# Varying a minibinder against a bacterial Cu-Zn superoxide dismutase

Target, bacterial superoxide dismutase [Cu-Zn]: MAGVAVFQGAGDVSGSVLFEEQAGGVRVLVDLVVPPGAHGFHIHRAGDLRGVGCAGACDHWSLPRDGTQHGGPPGSGSRRHTGDLGNIVGPRVRRRYWLAGVRARDLWGRTVIVHADPDDLGRGGHPDSLTTGHSGARIGCAVIGRTTARRRTQKRL

Starting binder: QLSKEEKEFIKRAKKILKKLKKIAKKHNMKASAKVEIINGRLIAIARLTFKDDDDEEFEQELVLPFPPDQPIDEFDLEEFVLAQ

Here is the predicted structure of the unmutated complex.
């Protein structure tokens, strides 16, 4: 079982995020080109890209067991949305995540979003720190589609 | 022109780098870190290098999940590294 979000290269974000279901969770494989600097990186609840700044994608995604408070990435020890992936650092992003207790079907039809600004991980003291991490505008949005393809063996990926 | 808070963050980030290297050595990987100012914020970036299933080096950059205006003493760096 797998999912893929493809950033088509319109705007400042291109590449893909692959989601591979394994025993006990989902392996996330990020291969993106983004602007230089740190960017908040999250899975949003809806796959609806209508509206200014992909507003239809709605809030950060969370399974019922994780609650609705924004926090850091997996392994940060903070209270967090299931979809909180912390920061990625451009220009070339090649990294992995492990989403424990998640299945591919939990991800299909949701949106991966790259933000303009760094995610403050809920600790920045702004009104929106505990909801969005004060991450700013959504500069890349890609819906997670179903796929049968697993990780491609692209030279050392 | 670094503020008092920024200088303190850098000092703490250097302690975290030392701890990160010990953790990485314990778990058979290489580690380094840097601190950058991005969008007016101090960001600590760790670079971890380990061998993948094909016995080739795999490198990834991680933004360490602590903002500059928060205490970092409560952060379990080893748990974070092992969760990646």
């Amino acid at each position: 079982m797998a999912g893929v979000a493809v950033f088509q290269g319109a705007g400042d974000v291109s590449g893909s995020v692959l989601f591979e279901e394994q025993a006990g969770g989902v392996r996330v494989l990020v291969d993106l080109v983004v602007p230089p600097g740190a960017h908040g990186f999250h899975i949003h609840r809806a796959g609806d890209l209508r509206g200014v700044g992909c507003a239809g994608a709605c809030d950060h995604w969370s399974l019922p067991r994780d609650g609705t408070q924004h926090g850091g990435p997996p392994g940060s020890g903070s209270r967090r949305h299931t979809g909180d992936l912390g920061n990625i650092v451009g220009p070339r992003v090649r990294r992995r995540y492990w989403l424990a207790g998640v299945r591919a079907r939990d991800l299909w039809g949701r949106t991966v979003i790259v933000h303009a600004d760094p995610d403050d991980l809920g600790r920045g003291g702004h009104p929106d720190s505990l909801t969005t991490g004060h991450s700013g505008a959504r500069i890349g949005c890609a819906v997670i589609g179903r796929t049968t393809a697993r990780r491609r063996t692209q030279k050392r990926l | 022109q670094l503020s008092k808070e920024e200088k303190e963050f850098i000092k703490r980030a250097k302690k975290i780098l030392k701890k990160l290297k010990k953790i990485a050595k314990k778990h058979n990987m290489k580690a380094s870190a840097k601190v950058e100012i991005i969008n007016g914020r101090l960001i600590a970036i760790a670079r971890l290098t380990f061998k993948d299933d094909d016995d080739e080096e795999f490198e990834q950059e991680l933004v360490l999940p602590f903002p500059p205006d928060q205490p970092i003493d409560e952060f379990d760096l080893e748990e974070f590294v092992l969760a990646q």

All structures here were computed, and every statement about binding is a prediction from those models, not a measurement.

## E56F + E59L

In the binder's third strand, E56 had no stable contact and E59 grazed target R94. The variant ranked far lower, with no reliable pose. Losing two acids near an arginine-rich surface may have hurt, but neither change was tested alone.

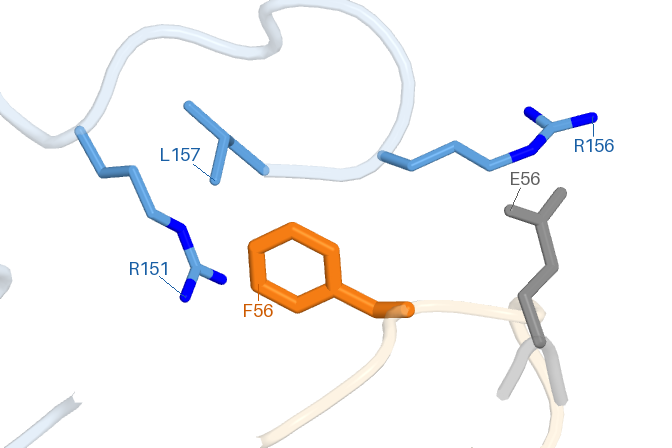
E56F overlaid on the earlier pose near target R151, R156 and L157, with the old side chain gray, the new one orange and target residues blue. Dashes in these pictures mark polar contacts in a single prediction; the text counts only contacts that most of the models share.

## D69A + Q70E

Binder loop residue D69 had no lasting contact, while Q70 lay against target R123 and hydrogen-bonded to its backbone. Predicted binding was much weaker, and no convincing complex emerged. Glutamate lacks glutamine's side-chain hydrogen-bond donor, which might have mattered.

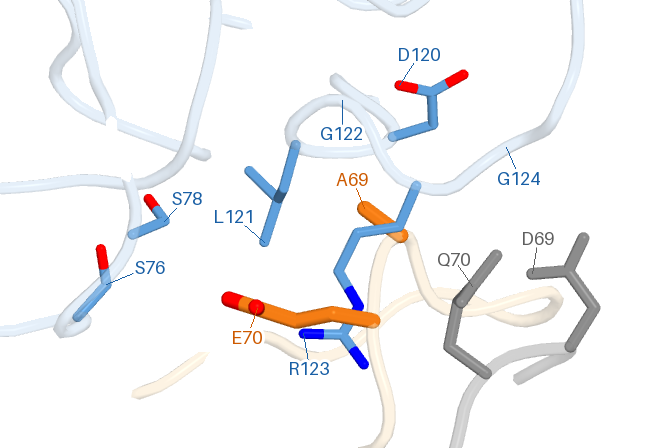
Q70E and D69A overlaid on the earlier pose near target D120, L121 and R123.

## I43L + E59T

The binder's I43, in the second strand, brushed target A38, and E59 brushed target R94. This pair ranked higher and became the working design. Both contacts stayed marginal, but binder F58 gained packing against target R95. Threonine suits strands and may have steadied this one.

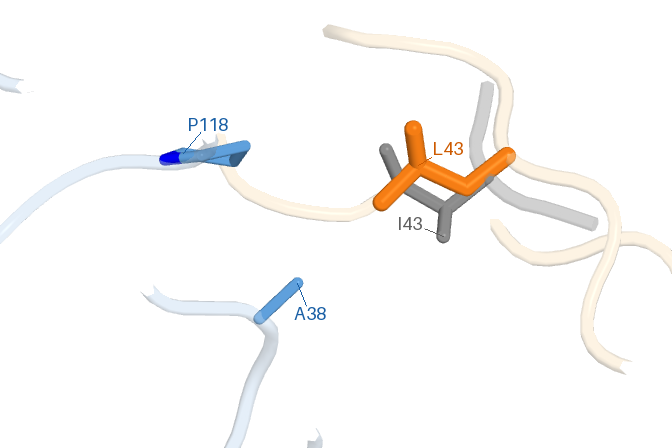
I43L beside target A38 and P118.

## I38L + E56D + D69E

Binder I38, in the first strand, rested on target G37 and A38. E56 skimmed target R152, and D69 had no steady partner. The variant was predicted to bind far more weakly and had no dependable pose. The contacts did not explain why such conservative changes cost so much.

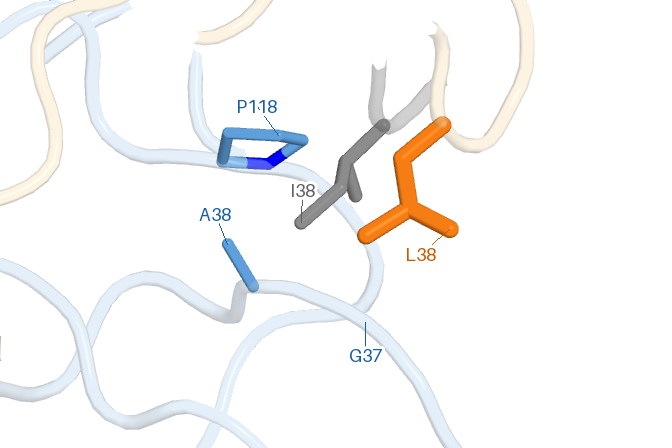
I38L beside target G37, A38 and P118.

## P67D + Q70F

Both binder loop residues leaned on target R123. The variant ranked lower. F70 contacted R123 and G124, but D67 only grazed them. The pose moved, gaining contacts with target R94 and L29 while losing packing on A38 and P118. That trade was apparently unfavorable.

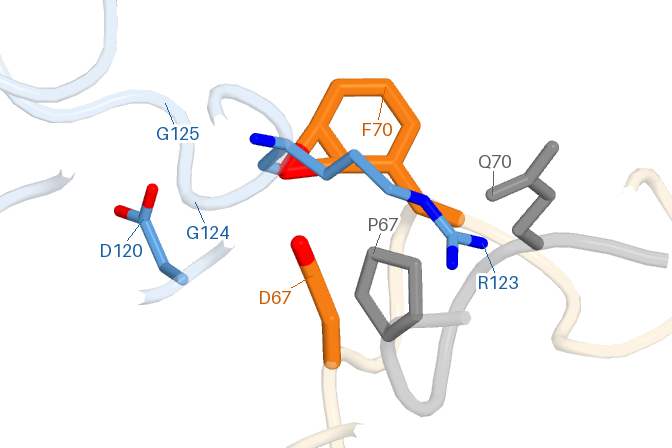
Q70F and P67D near target D120, R123 and G124.

## A83I

A83, in the binder's second helix, lightly touched target P74, G75 and W98. This single change ranked far lower and left no trustworthy pose. A β-branched, purely hydrophobic side chain may have fitted this helix end poorly.

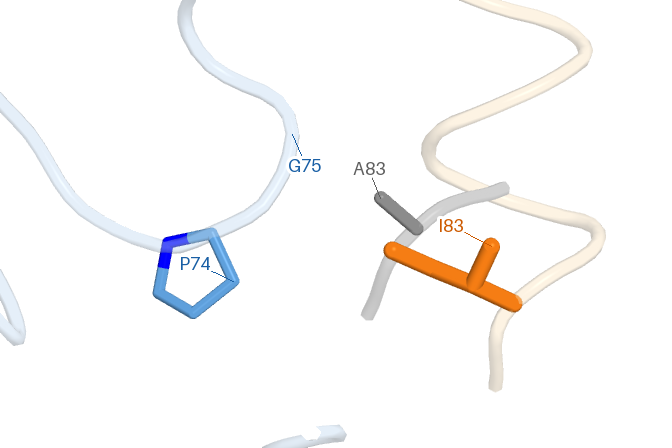
A83I beside target P74 and G75.

## R41K + L43I + Q84R

In the binder's second strand, R41 lay on target P118 and L43 grazed target A38. Terminal Q84 hydrogen-bonded to target R95 and the P74 backbone. Much weaker binding was predicted, with the placement uncertain. R84 could have repelled R95, although the variant also undid the earlier I43L.

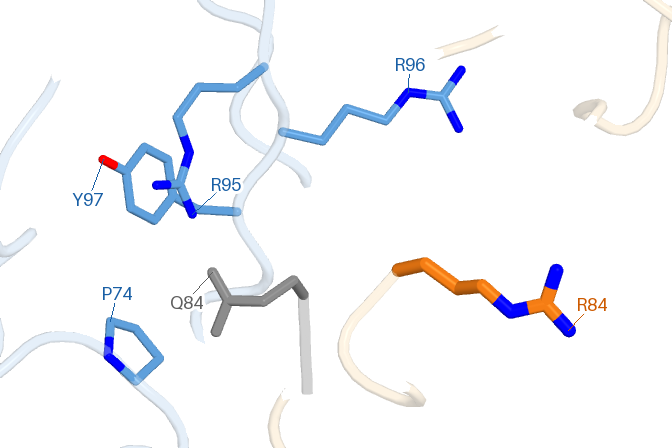
Q84R overlaid on the earlier pose near target P74, R95 and R96.

## L43F + D52Y + Q70Y

Binder L43 and D52, both in the second strand, had slight contact with target A38 and R96 respectively, and Q70 rested on target R123. The variant ranked far below the working design. With no credible pose, crowding by the new rings was only a guess.

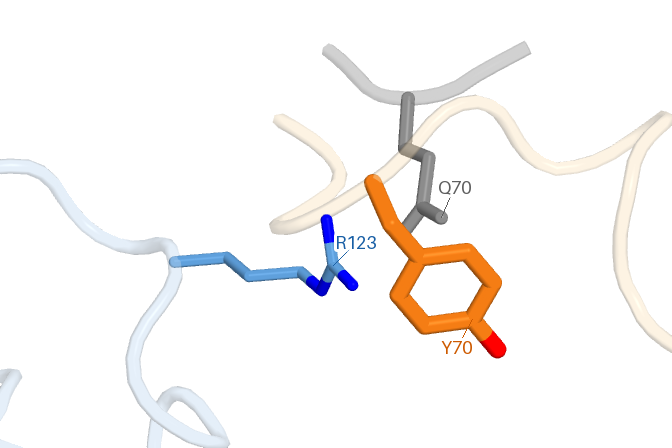
Q70Y overlaid on the earlier pose beside target R123.

## P67M

The binder's loop proline packed against target R123. With methionine, the design was predicted to bind more tightly, and the change was kept. M67 had the same partner. A flexible nonpolar chain probably fitted the arginine's hydrocarbon stem better, consistent with aspartate's scant contact earlier.

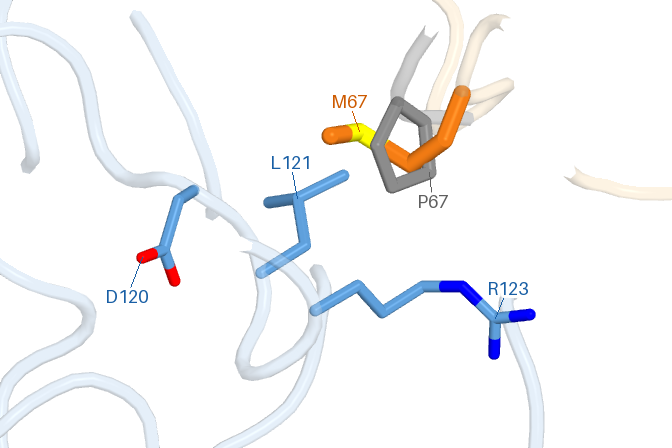
P67M near target D120, L121 and R123.

## I38Q + N39K + F58Y

Binder I38 sat on target G37 and A38. The adjacent loop residue N39 touched target P118 and hydrogen-bonded to the A38 backbone, while third-strand F58 covered target R94 and R95. The variant ranked higher and became the working design.

In a shifted pose, Q38 hydrogen-bonded to the A38 backbone. K39 bonded to the target's A116 backbone and formed a salt bridge with D117, as did binder R41. Y58 extended its packing to target L29 and R96 and hydrogen-bonded to R151. The added polar pairing plausibly outweighed lost contacts with target P73, S76 and R152, though no single change could be credited.

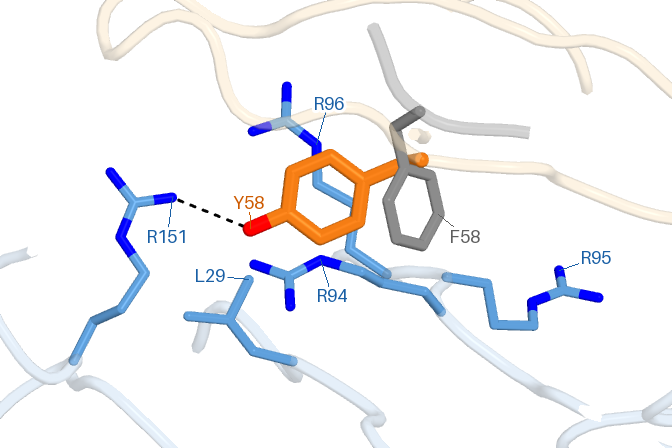
F58Y, with the old binder overlaid on the new pose, near target L29, R94, R95, R96 and R151.

## K39M + D53Y + E56L

Binder K39 held the target's A116 backbone and D117, E56 paired with target R94, and loop residue D53 had no regular partner. Predicted binding fell sharply. Y53 gained a hydrogen bond to target R151, but M39 scarcely reached D117 and L56 made no stable contact. Losing both salt bridges was the likely cost.

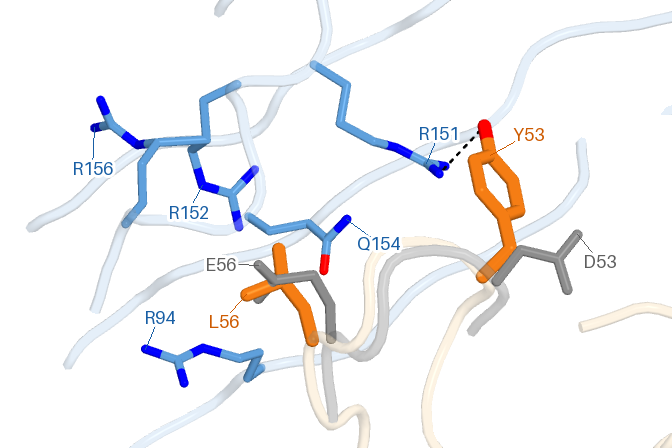
E56L and D53Y near target R94, R151 and R152.

## D54L + E57R + A83S

Binder loop residue D54 formed a salt bridge with target R151. E57 and A83 used their backbones to hydrogen-bond to target R94 and W98 respectively. The ranking was essentially unchanged, so the working design stayed. L54 still packed against R151, R57 kept the backbone bond, and S83 only brushed target R27 and W98. The D54 bridge appeared dispensable in this combination.

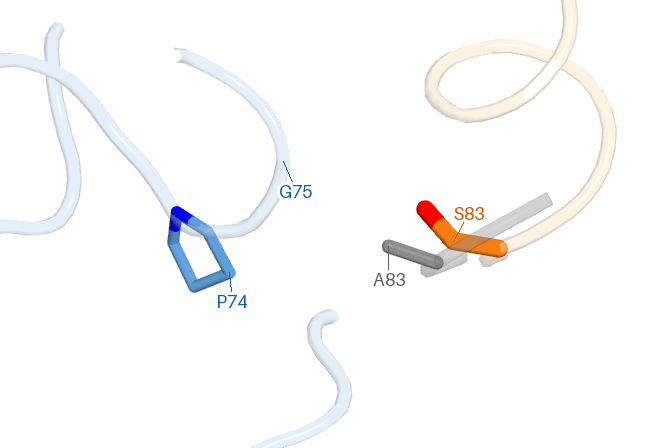
A83S beside target P74 and G75.

## V63I + Q70R + A83E

Binder V63, in the third strand, contacted target A38 and N87. Q70 hydrogen-bonded to target R123, and A83 to the W98 backbone. This combination ranked far lower. I63 retained only N87, E83 had no steady contact, and R70 put a positive charge beside R123. Repulsion and lost contacts probably both contributed.

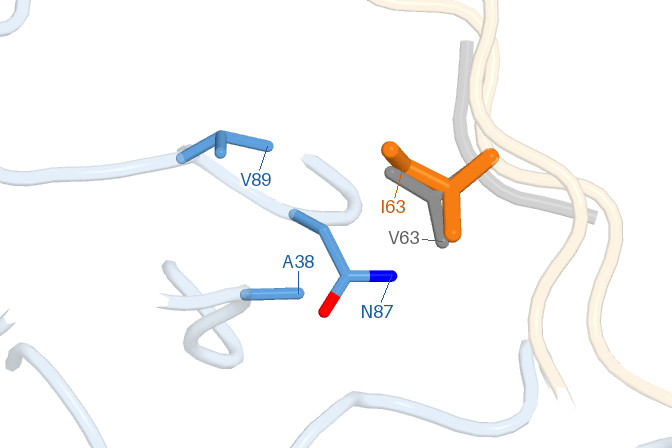
V63I near target A38, N87 and V89.

## E61P

In the binder's third strand, E61 packed on target V89 and held R95 through a salt bridge and a backbone hydrogen bond. The variant was predicted to bind more weakly. P61 kept only V89, and the bridges from binder D52 and D54 to target R151 also vanished. Proline has neither a charge nor a backbone NH, which likely loosened the strand's hold.

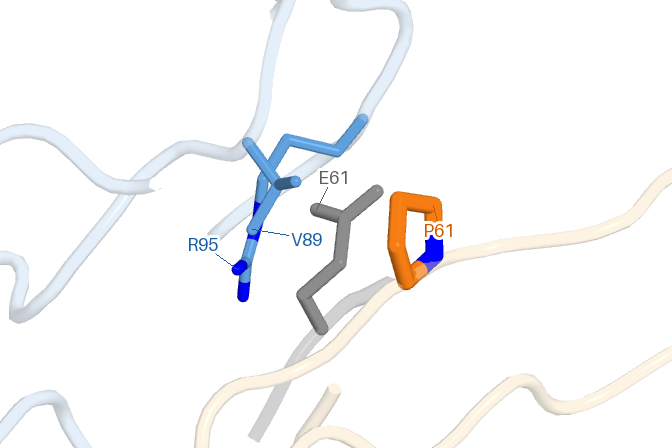
E61P beside target V89 and R95.

## F50Y + Q60S + A83Q

Second-strand binder F50 lay against target R96. Third-strand Q60 touched R95 and R96, bonding to the latter's backbone, and A83 bonded to the W98 backbone. The variant ranked higher and was kept. Y50 now hydrogen-bonded to the R96 backbone, perhaps taking over from Q60, while S60 still touched R95. Q83 packed on W98 and made a backbone hydrogen bond with target R27, suggesting that size alone had not been isoleucine's problem there.

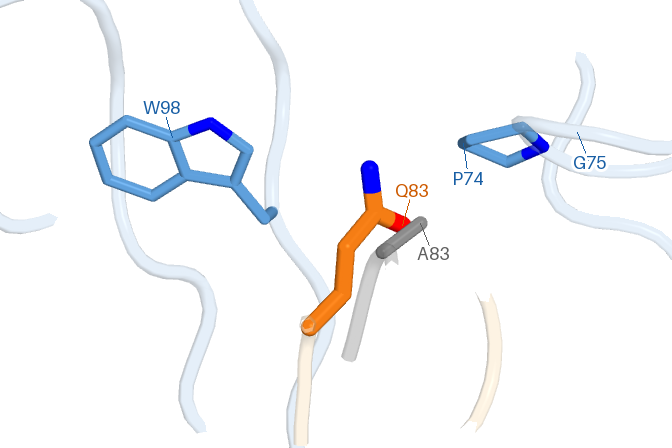
A83Q near target P74, G75 and W98.

## What the target wants from a binder

The best design carried I38Q + N39K + I43L + F50Y + F58Y + E59T + Q60S + P67M + A83Q. It ranked far above the start, with a confidently modeled interface.

Final binder: QLSKEEKEFIKRAKKILKKLKKIAKKHNMKASAKVEIQKGRLLAIARLTYKDDDDEEYTSELVLPFMPDQPIDEFDLEEFVLQQ

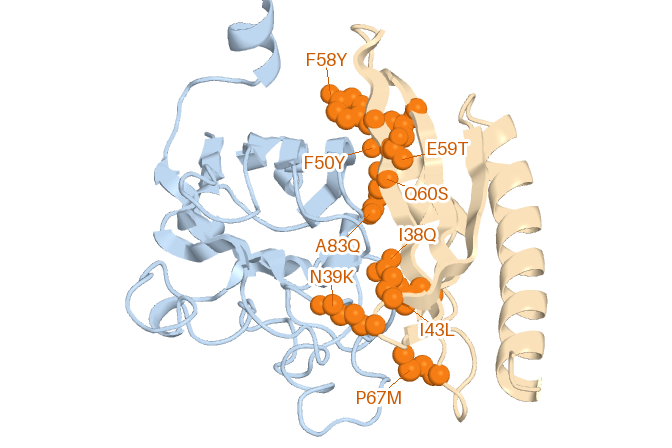
The final complex, with the target pale blue, the binder pale orange and changed side chains as orange spheres.

The predictions favored a binder strand at 56–61 running along target R94–R96, with backbone hydrogen bonds, an acid at 56 and tyrosine at 58. They also favored K39 and R41 facing target D117, L43 on P118, and methionine at 67 with glutamine at 70 against R123. Q38, Y50 and Q83 supplied hydrogen bonds around this core.

The clearest things to avoid were proline at 61 and isoleucine at 83, each tested alone. Variants that replaced E56 or Q70, or put arginine at 84, also ranked lower, though always alongside other changes. Among the retained changes, only P67M showed its predicted benefit in isolation.